The starting design is a 66-residue minibinder of four helices, modelled against a response regulator from Sphingomonas.

Target sequence: MDDGAGQRGLSESGRILIVEDDYFIAHDLANGFEKAGIRIIGPVPSLSQALAILEQHRIDGAVLDINLDGEKVYEVADALMARGVPVVFVTGYERPSIPSRYDGVPLCLKPIEVSRVIEALGRPE

Starting binder: SVKRRIREVLESLSIEALEQFFADMIRLFRQGRFEEGRAVMRSIGFDDAMVERAHRFFKERYGPKQ

Here is the predicted structure of the unmutated complex.
Amino acid sequence: MDDGAGQRGLSESGRILIVEDDYFIAHDLANGFEKAGIRIIGPVPSLSQALAILEQHRIDGAVLDINLDGEKVYEVADALMARGVPVVFVTGYERPSIPSRYDGVPLCLKPIEVSRVIEALGRPE
Amino acid sequence: SVKRRIREVLESLSIEALEQFFADMIRLFRQGRFEEGRAVMRSIGFDDAMVERAHRFFKERYGPKQ
Repeated sequence: MDDGAGQRGLSESGRILIVEDDYFIAHDLANGFEKAGIRIIGPVPSLSQALAILEQHRIDGAVLDINLDGEKVYEVADALMARGVPVVFVTGYERPSIPSRYDGVPLCLKPIEVSRVIEALGRPE
Repeated sequence: SVKRRIREVLESLSIEALEQFFADMIRLFRQGRFEEGRAVMRSIGFDDAMVERAHRFFKERYGPKQ
């Protein structure tokens, strides 16, 4: 029997990318992760900035808002998943329409509870 | 868009001013001092639509349960 160490959270040295175009939500997420001792990169408000970050930085997890204005975050999600990087989607919809290839990606509803997002990022698989 | 205008104003602030803004918002909204919060928002350049969006965010996130 496992001694209660089944699912792991991120290490204190992990780097989390946050992609969110609402400045207040992005700041709330970043502040919550930092208070938990988790380093963040960004937040960034756009797909193009997120992709640039991926080319310059090692990312250990990502929080992606699927409701970016006029943009689909899925290109970023695909790039992260190809690298084996954990992804969590955040959304304001109770039933978002997202491609089925993301069925295994955790989804957190706004208003965001940072502890739930951190837990979701640490899940195996 | 209102979200873009808010971001532009906040990104124009020094790091210290930005930290002070959030500290003021959290403190004032926890105390229910909403009109003082709106005044701070206007002092950094928020127009009426930006104030309303920020007010809803801070009240929902930090406001008294009443």

The binder closes around the target's Tyr23 and Phe24. Its Ile6, Leu10, Phe21, Phe22, Phe46, Ala54, Phe57 and Phe58 surround Phe24, while Lys3, Arg53 and Arg61 form salt bridges with the target's Asp21, Asp22 and Asp28, respectively. All structures and binding changes here are computed, with nothing measured at the bench. Substitutions are always in the binder, and each mutant is built on and compared with the reference, the best design so far.

We begin with glutamate 11 to leucine, isoleucine 26 to glutamate, arginine 53 to histidine and phenylalanine 57 to tryptophan. Glu11 grazes the target's Tyr23, Ile26 has no lasting contact, Arg53 pairs with Asp22, and Phe57 lies against Phe24, Ile25 and Asp28. This mutant is predicted to stabilize the complex and becomes the reference. Leu11 rests on Tyr23, His53 hydrogen-bonds to Asp22 and touches Phe24, and Trp57 keeps its predecessor's partners. Glu26 stays clear, and the binder's Phe21 eases off Phe24. Better coverage of the two target rings may explain the gain, though no single substitution can be credited.

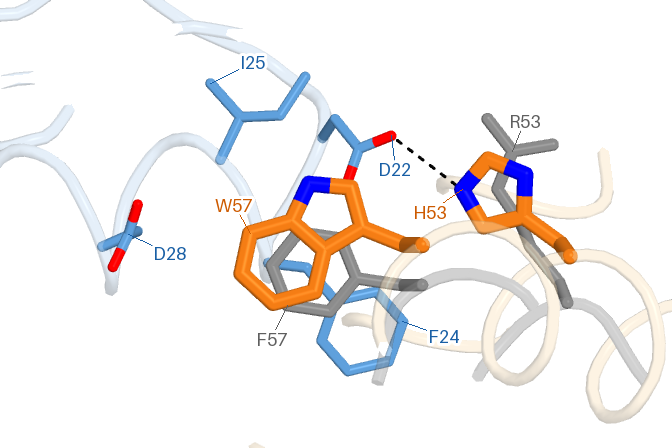
Phenylalanine 57 to tryptophan and arginine 53 to histidine by the target's Asp22, Phe24, Ile25 and Asp28, with old side chains gray, new ones orange and target residues blue. Dashes in these pictures mark polar contacts in a single prediction; the text goes by what most predictions agree on, which may be fewer bonds.

Next come glycine 37 to alanine, methionine 41 to leucine, valine 51 to isoleucine and alanine 54 to valine. Only Ala54 holds a contact with the target, at Phe24. The prediction is a strongly destabilized complex, with no reliable binding arrangement. Valine may crowd Phe24, or the other substitutions may disturb the binder's fold.

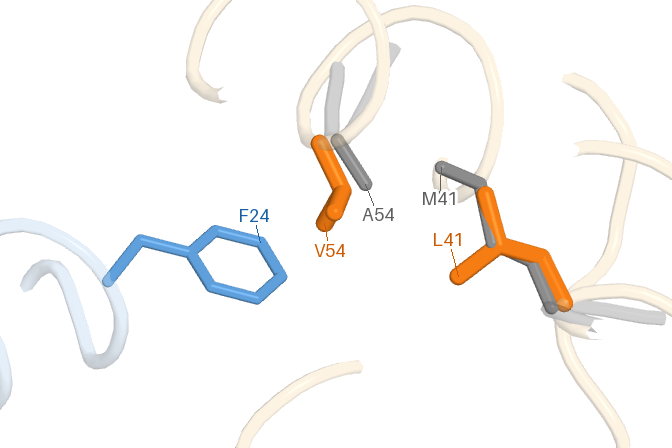
Alanine 54 to valine and methionine 41 to leucine, laid onto the reference pose, with the target's Phe24.

In helix 1, we take lysine 3 to leucine, isoleucine 6 to leucine, leucine 10 to valine and leucine 11 to asparagine. Lys3 meets the target's Asp21 and Asp22, Ile6 touches Phe24, Leu11 touches Tyr23, and Leu10 spans both rings. Together these are predicted to destabilize the complex. Leu6 still reaches Phe24, but Leu3 cannot form the salt bridge, Val10 keeps only Tyr23, and Asn11 lets go. Both lost charge pairing and thinner packing could contribute.

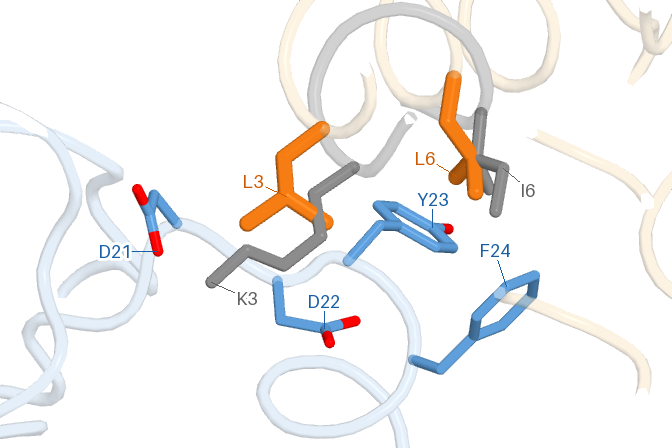
Lysine 3 to leucine and isoleucine 6 to leucine near the target's Asp21, Asp22, Tyr23 and Phe24.

Now consider leucine 18 to lysine, at a helix 2 position that brushes the target's Tyr23. Predicted stability is essentially unchanged, so the reference stays. Lys18 lies along Tyr23 and hydrogen-bonds to it, perhaps gaining only enough to pay for restraining a flexible, charged side chain.

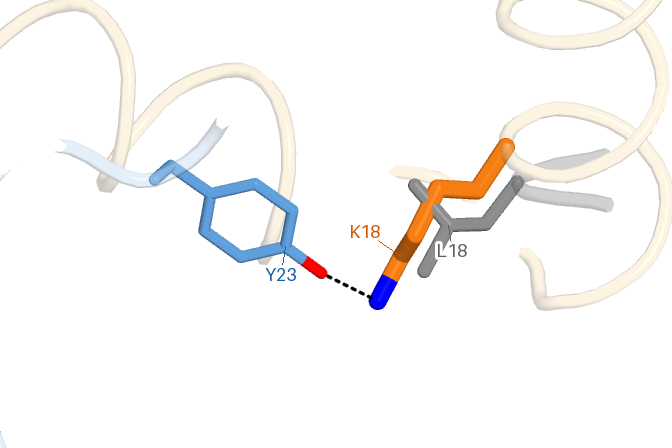
Leucine 18 to lysine beside the target's Tyr23.

Leucine 10 to phenylalanine alters a residue that touches the target's Tyr23 and Phe24. It is predicted to destabilize the complex greatly. Phe10 still meets both rings, and the binder's Arg7, Leu11 and Leu18 gain packing, but its Lys3 loses Asp21 and Asp22. The site seems sensitive to shape, with a larger ring changing how helix 1 sits.

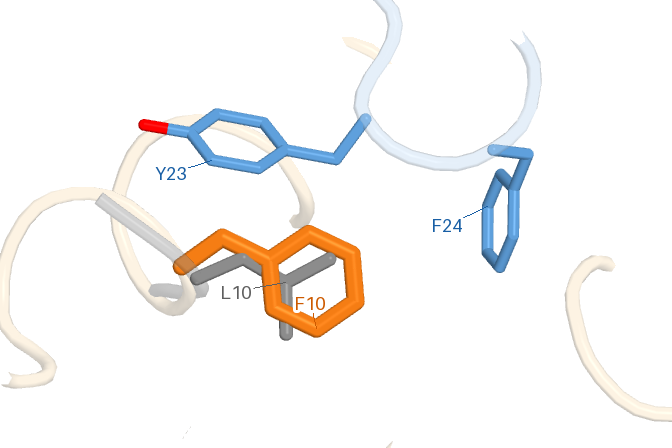
Leucine 10 to phenylalanine by the target's Tyr23 and Phe24, with the reference binder laid onto the mutant's pose.

Another mutant combines leucine 10 to phenylalanine with leucine 18 to proline, phenylalanine 22 to tyrosine and phenylalanine 58 to isoleucine. Leu10 and Leu18 sit as before, Phe22 touches the target's Tyr23, Phe24 and His27, and Phe58 touches Phe24. Severe destabilization is predicted, and no dependable pose emerges. Phe10 is costly even alone, and proline may additionally disrupt helix 2.

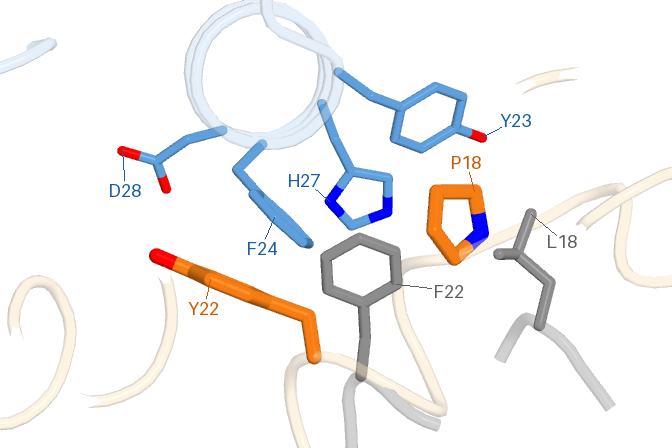
Phenylalanine 22 to tyrosine and leucine 18 to proline, laid onto the reference pose, near the target's Tyr23, Phe24, His27 and Asp28.

Phenylalanine 22 to asparagine changes just that ring against the target's Tyr23, Phe24 and His27. The complex is predicted to be far less stable. Asn22 touches and hydrogen-bonds to Tyr23 but reaches neither of the others. The binder shifts, gaining a salt bridge from Arg7 to the target's Asp21 while losing the one from Lys3. A small polar group apparently cannot replace a broad aromatic face.

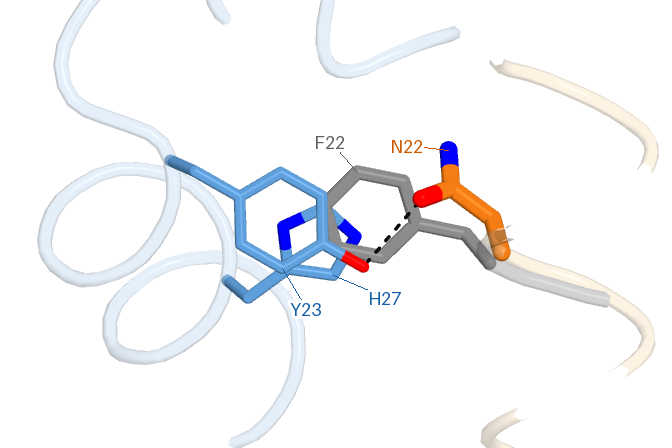
Phenylalanine 22 to asparagine by the target's Tyr23 and His27, with the reference binder laid onto the mutant's pose.

Phenylalanine 46 to tyrosine adds a hydroxyl to a loop residue resting on the target's Phe24. This is predicted to destabilize the complex sharply. Tyr46 only skims Phe24, the binder moves, and its Lys3 loses packing on Asp21. The hydroxyl probably fits poorly in this nonpolar pocket.

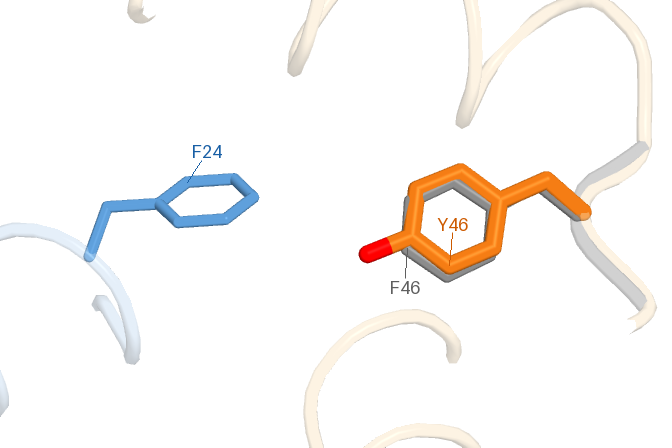
Phenylalanine 46 to tyrosine by the target's Phe24, with the reference binder laid onto the mutant's pose.

We turn to lysine 3 to arginine, leucine 18 to valine, phenylalanine 22 to valine and arginine 61 to isoleucine. Lys3 and Arg61 pair with the target's Asp21 and Asp28, Leu18 grazes Tyr23, and Phe22 spans Tyr23, Phe24 and His27. A large destabilization is predicted, leaving the placement uncertain. Removing both the ring at 22 and the charge at 61 is a plausible cause.

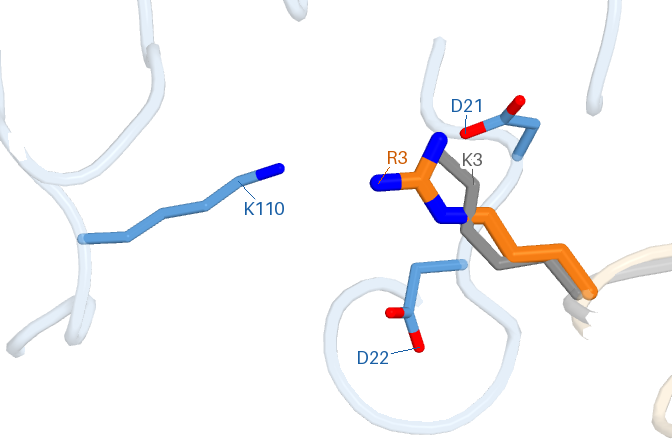
Lysine 3 to arginine, laid onto the reference pose, near the target's Asp21, Asp22 and Lys110.

Then we take isoleucine 6 to phenylalanine, leucine 18 to phenylalanine, alanine 54 to isoleucine and arginine 61 to serine. Ile6 and Ala54 flank the target's Phe24, Leu18 borders Tyr23, and Arg61 pairs with Asp28. These are predicted to destabilize the complex heavily, and no trustworthy pose remains. The added bulk may overfill the pocket, and serine cannot make a salt bridge.

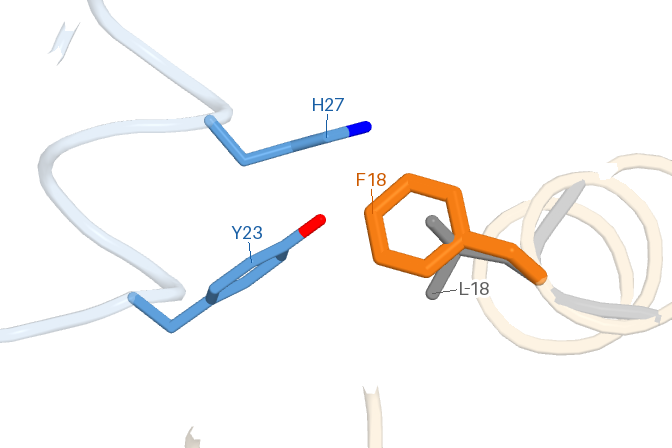
Leucine 18 to phenylalanine, laid onto the reference pose, near the target's Tyr23 and His27.

Leucine 10 to methionine revisits the residue spanning the target's Tyr23 and Phe24. Here the computed complex is greatly destabilized. Met10 holds only Tyr23, the binder's Arg7 loses its hydrogen bond to the Asp21 backbone, and Lys3 slips off Asp22. Given the phenylalanine result too, leucine's shape seems to matter beyond its hydrophobicity.

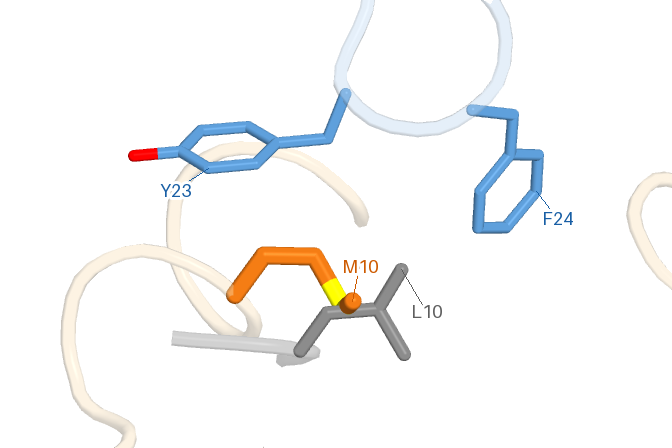
Leucine 10 to methionine beside the target's Tyr23 and Phe24.

The next mutant has lysine 3 to leucine, histidine 53 to alanine, glutamate 60 to glutamine and arginine 61 to lysine. Lys3 engages the target's Asp21 and Asp22, His53 meets Asp22 and Phe24, Glu60 skims Pro111, and Arg61 pairs with Asp28. The set is predicted to destabilize the complex. Gln60 and Lys61 preserve their predecessors' contacts, but Leu3 keeps only Asp22 and Ala53 disengages, so the cost likely lies around those neighbouring aspartates.

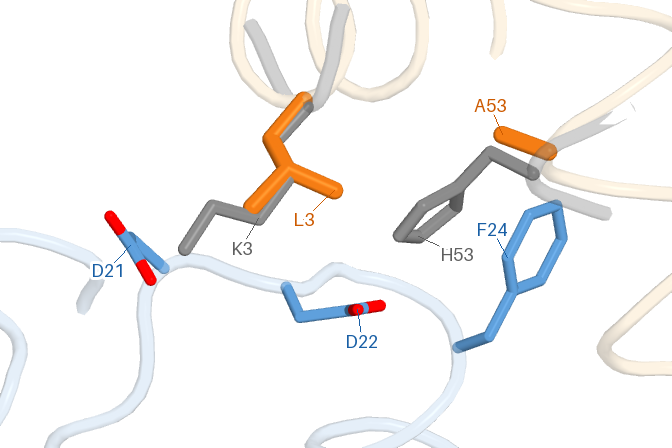
Lysine 3 to leucine and histidine 53 to alanine near the target's Asp21, Asp22 and Phe24.

Isoleucine 15 to arginine changes a helix 2 residue with no persistent target contact. It is predicted to stabilize the complex, and this mutant becomes the reference. Arg15 also stays off the target, so contacts do not explain the gain. Long-range attraction to the acidic target surface is one possibility.

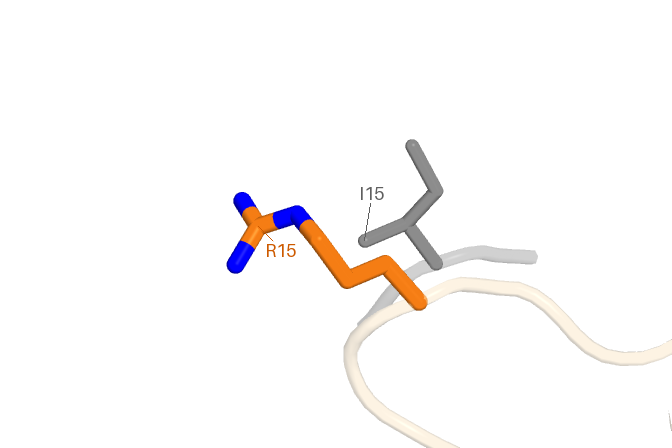
Isoleucine 15 to arginine, with no target residue near enough to draw.

On that background come arginine 7 to valine, leucine 10 to isoleucine, phenylalanine 21 to isoleucine and glutamate 60 to tryptophan. Arg7 hydrogen-bonds to the target's Asp21 backbone and lies against Tyr23 and Pro45. Leu10 spans Tyr23 and Phe24, Phe21 grazes Phe24, and Glu60 now rests on Pro111. The predicted effect is strongly destabilizing. Trp60 keeps Pro111, but Val7 loses the hydrogen bond, Ile10 and Ile21 miss Phe24, and the binder's Leu11 leaves Tyr23. Helix 1 appears to lose much of its hold.

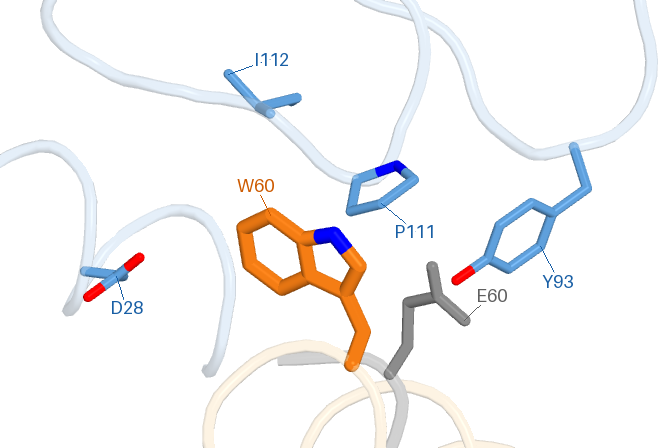
Glutamate 60 to tryptophan near the target's Asp28, Tyr93, Pro111 and Ile112.

Arginine 7 to glutamine isolates that residue's links to the target's Asp21, Tyr23 and Pro45. It is predicted to destabilize the complex. Gln7 makes no backbone hydrogen bond and only brushes Tyr23 and Pro45. Like valine, it probably lacks arginine's reach.

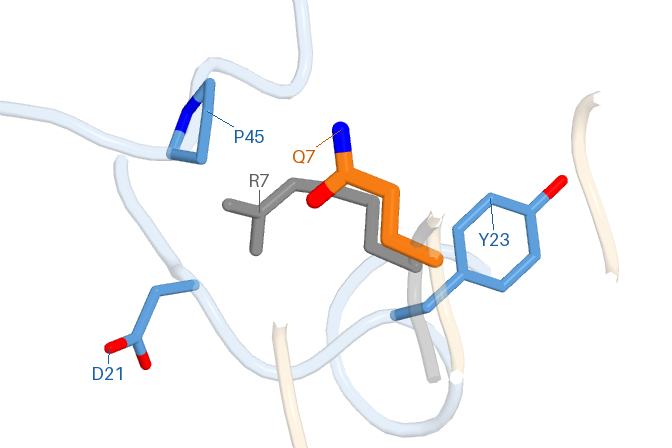
Arginine 7 to glutamine near the target's Asp21, Tyr23 and Pro45.

Take now serine 1 to aspartate, leucine 11 to asparagine, phenylalanine 22 to proline and phenylalanine 46 to leucine. Ser1 hydrogen-bonds to the target's Asp69, Leu11 covers Tyr23, Phe22 meets Tyr23, Phe24 and His27, and Phe46 touches Phe24. Destabilization is the predicted result. Asn11 just grazes Tyr23 and the other new residues lose contact, with Asp1 possibly repelled by Asp69. The contacts do not explain why this costs less than Asn22 or Tyr46 did alone.

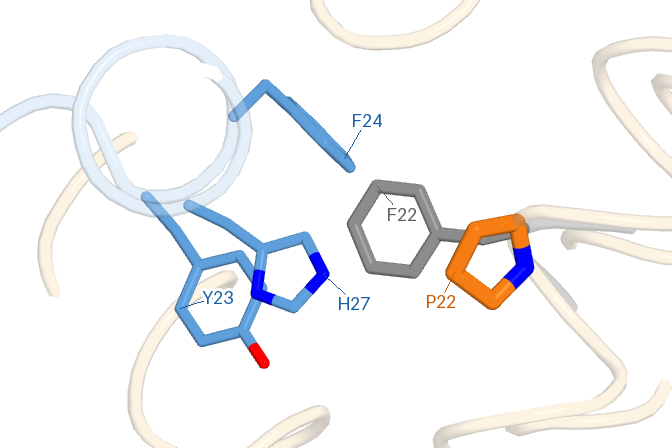
Phenylalanine 22 to proline near the target's Tyr23, Phe24 and His27.

The best design overall carries Leu11, Arg15, Glu26, His53 and Trp57. It is predicted to form a much more stable complex than the starting binder, with a confidently modelled interface.

Final binder: SVKRRIREVLLSLSREALEQFFADMERLFRQGRFEEGRAVMRSIGFDDAMVEHAHRWFKERYGPKQ

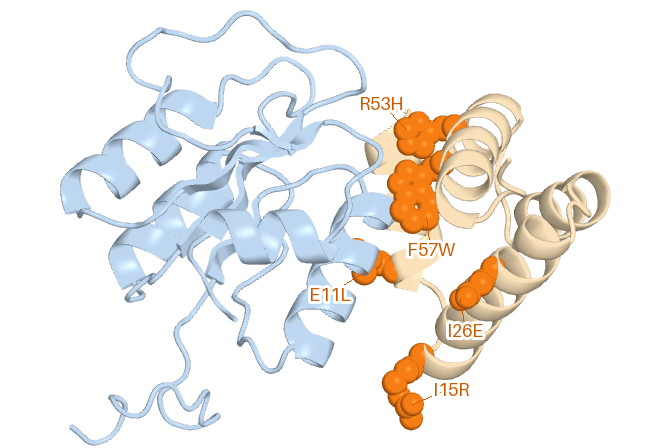
The whole final complex, with the target pale blue, the binder pale orange and side chains that differ from the start as orange spheres.

For this target, the predictions favor a snug nonpolar pocket around its Tyr23 and Phe24. The clearest preferences on the binder are leucine at 10 and phenylalanine at 22 and 46. Ile6, Leu11, a small Ala54 and aromatic Trp57 and Phe58 complete the packing, though their evidence comes only from combined substitutions.

Around the pocket, the predictions favor the long Arg7 reaching the target's Asp21 backbone, and arginine at 15 away from the interface. Less directly, they support positive residues at 3 and 61 facing Asp21 and Asp28, and hydrogen-bond donors at 1 and 53 facing Asp69 and Asp22. They argue against reshaping position 10, putting polar groups at 22 or 46, crowding Phe24, or leaving the target's aspartates without partners.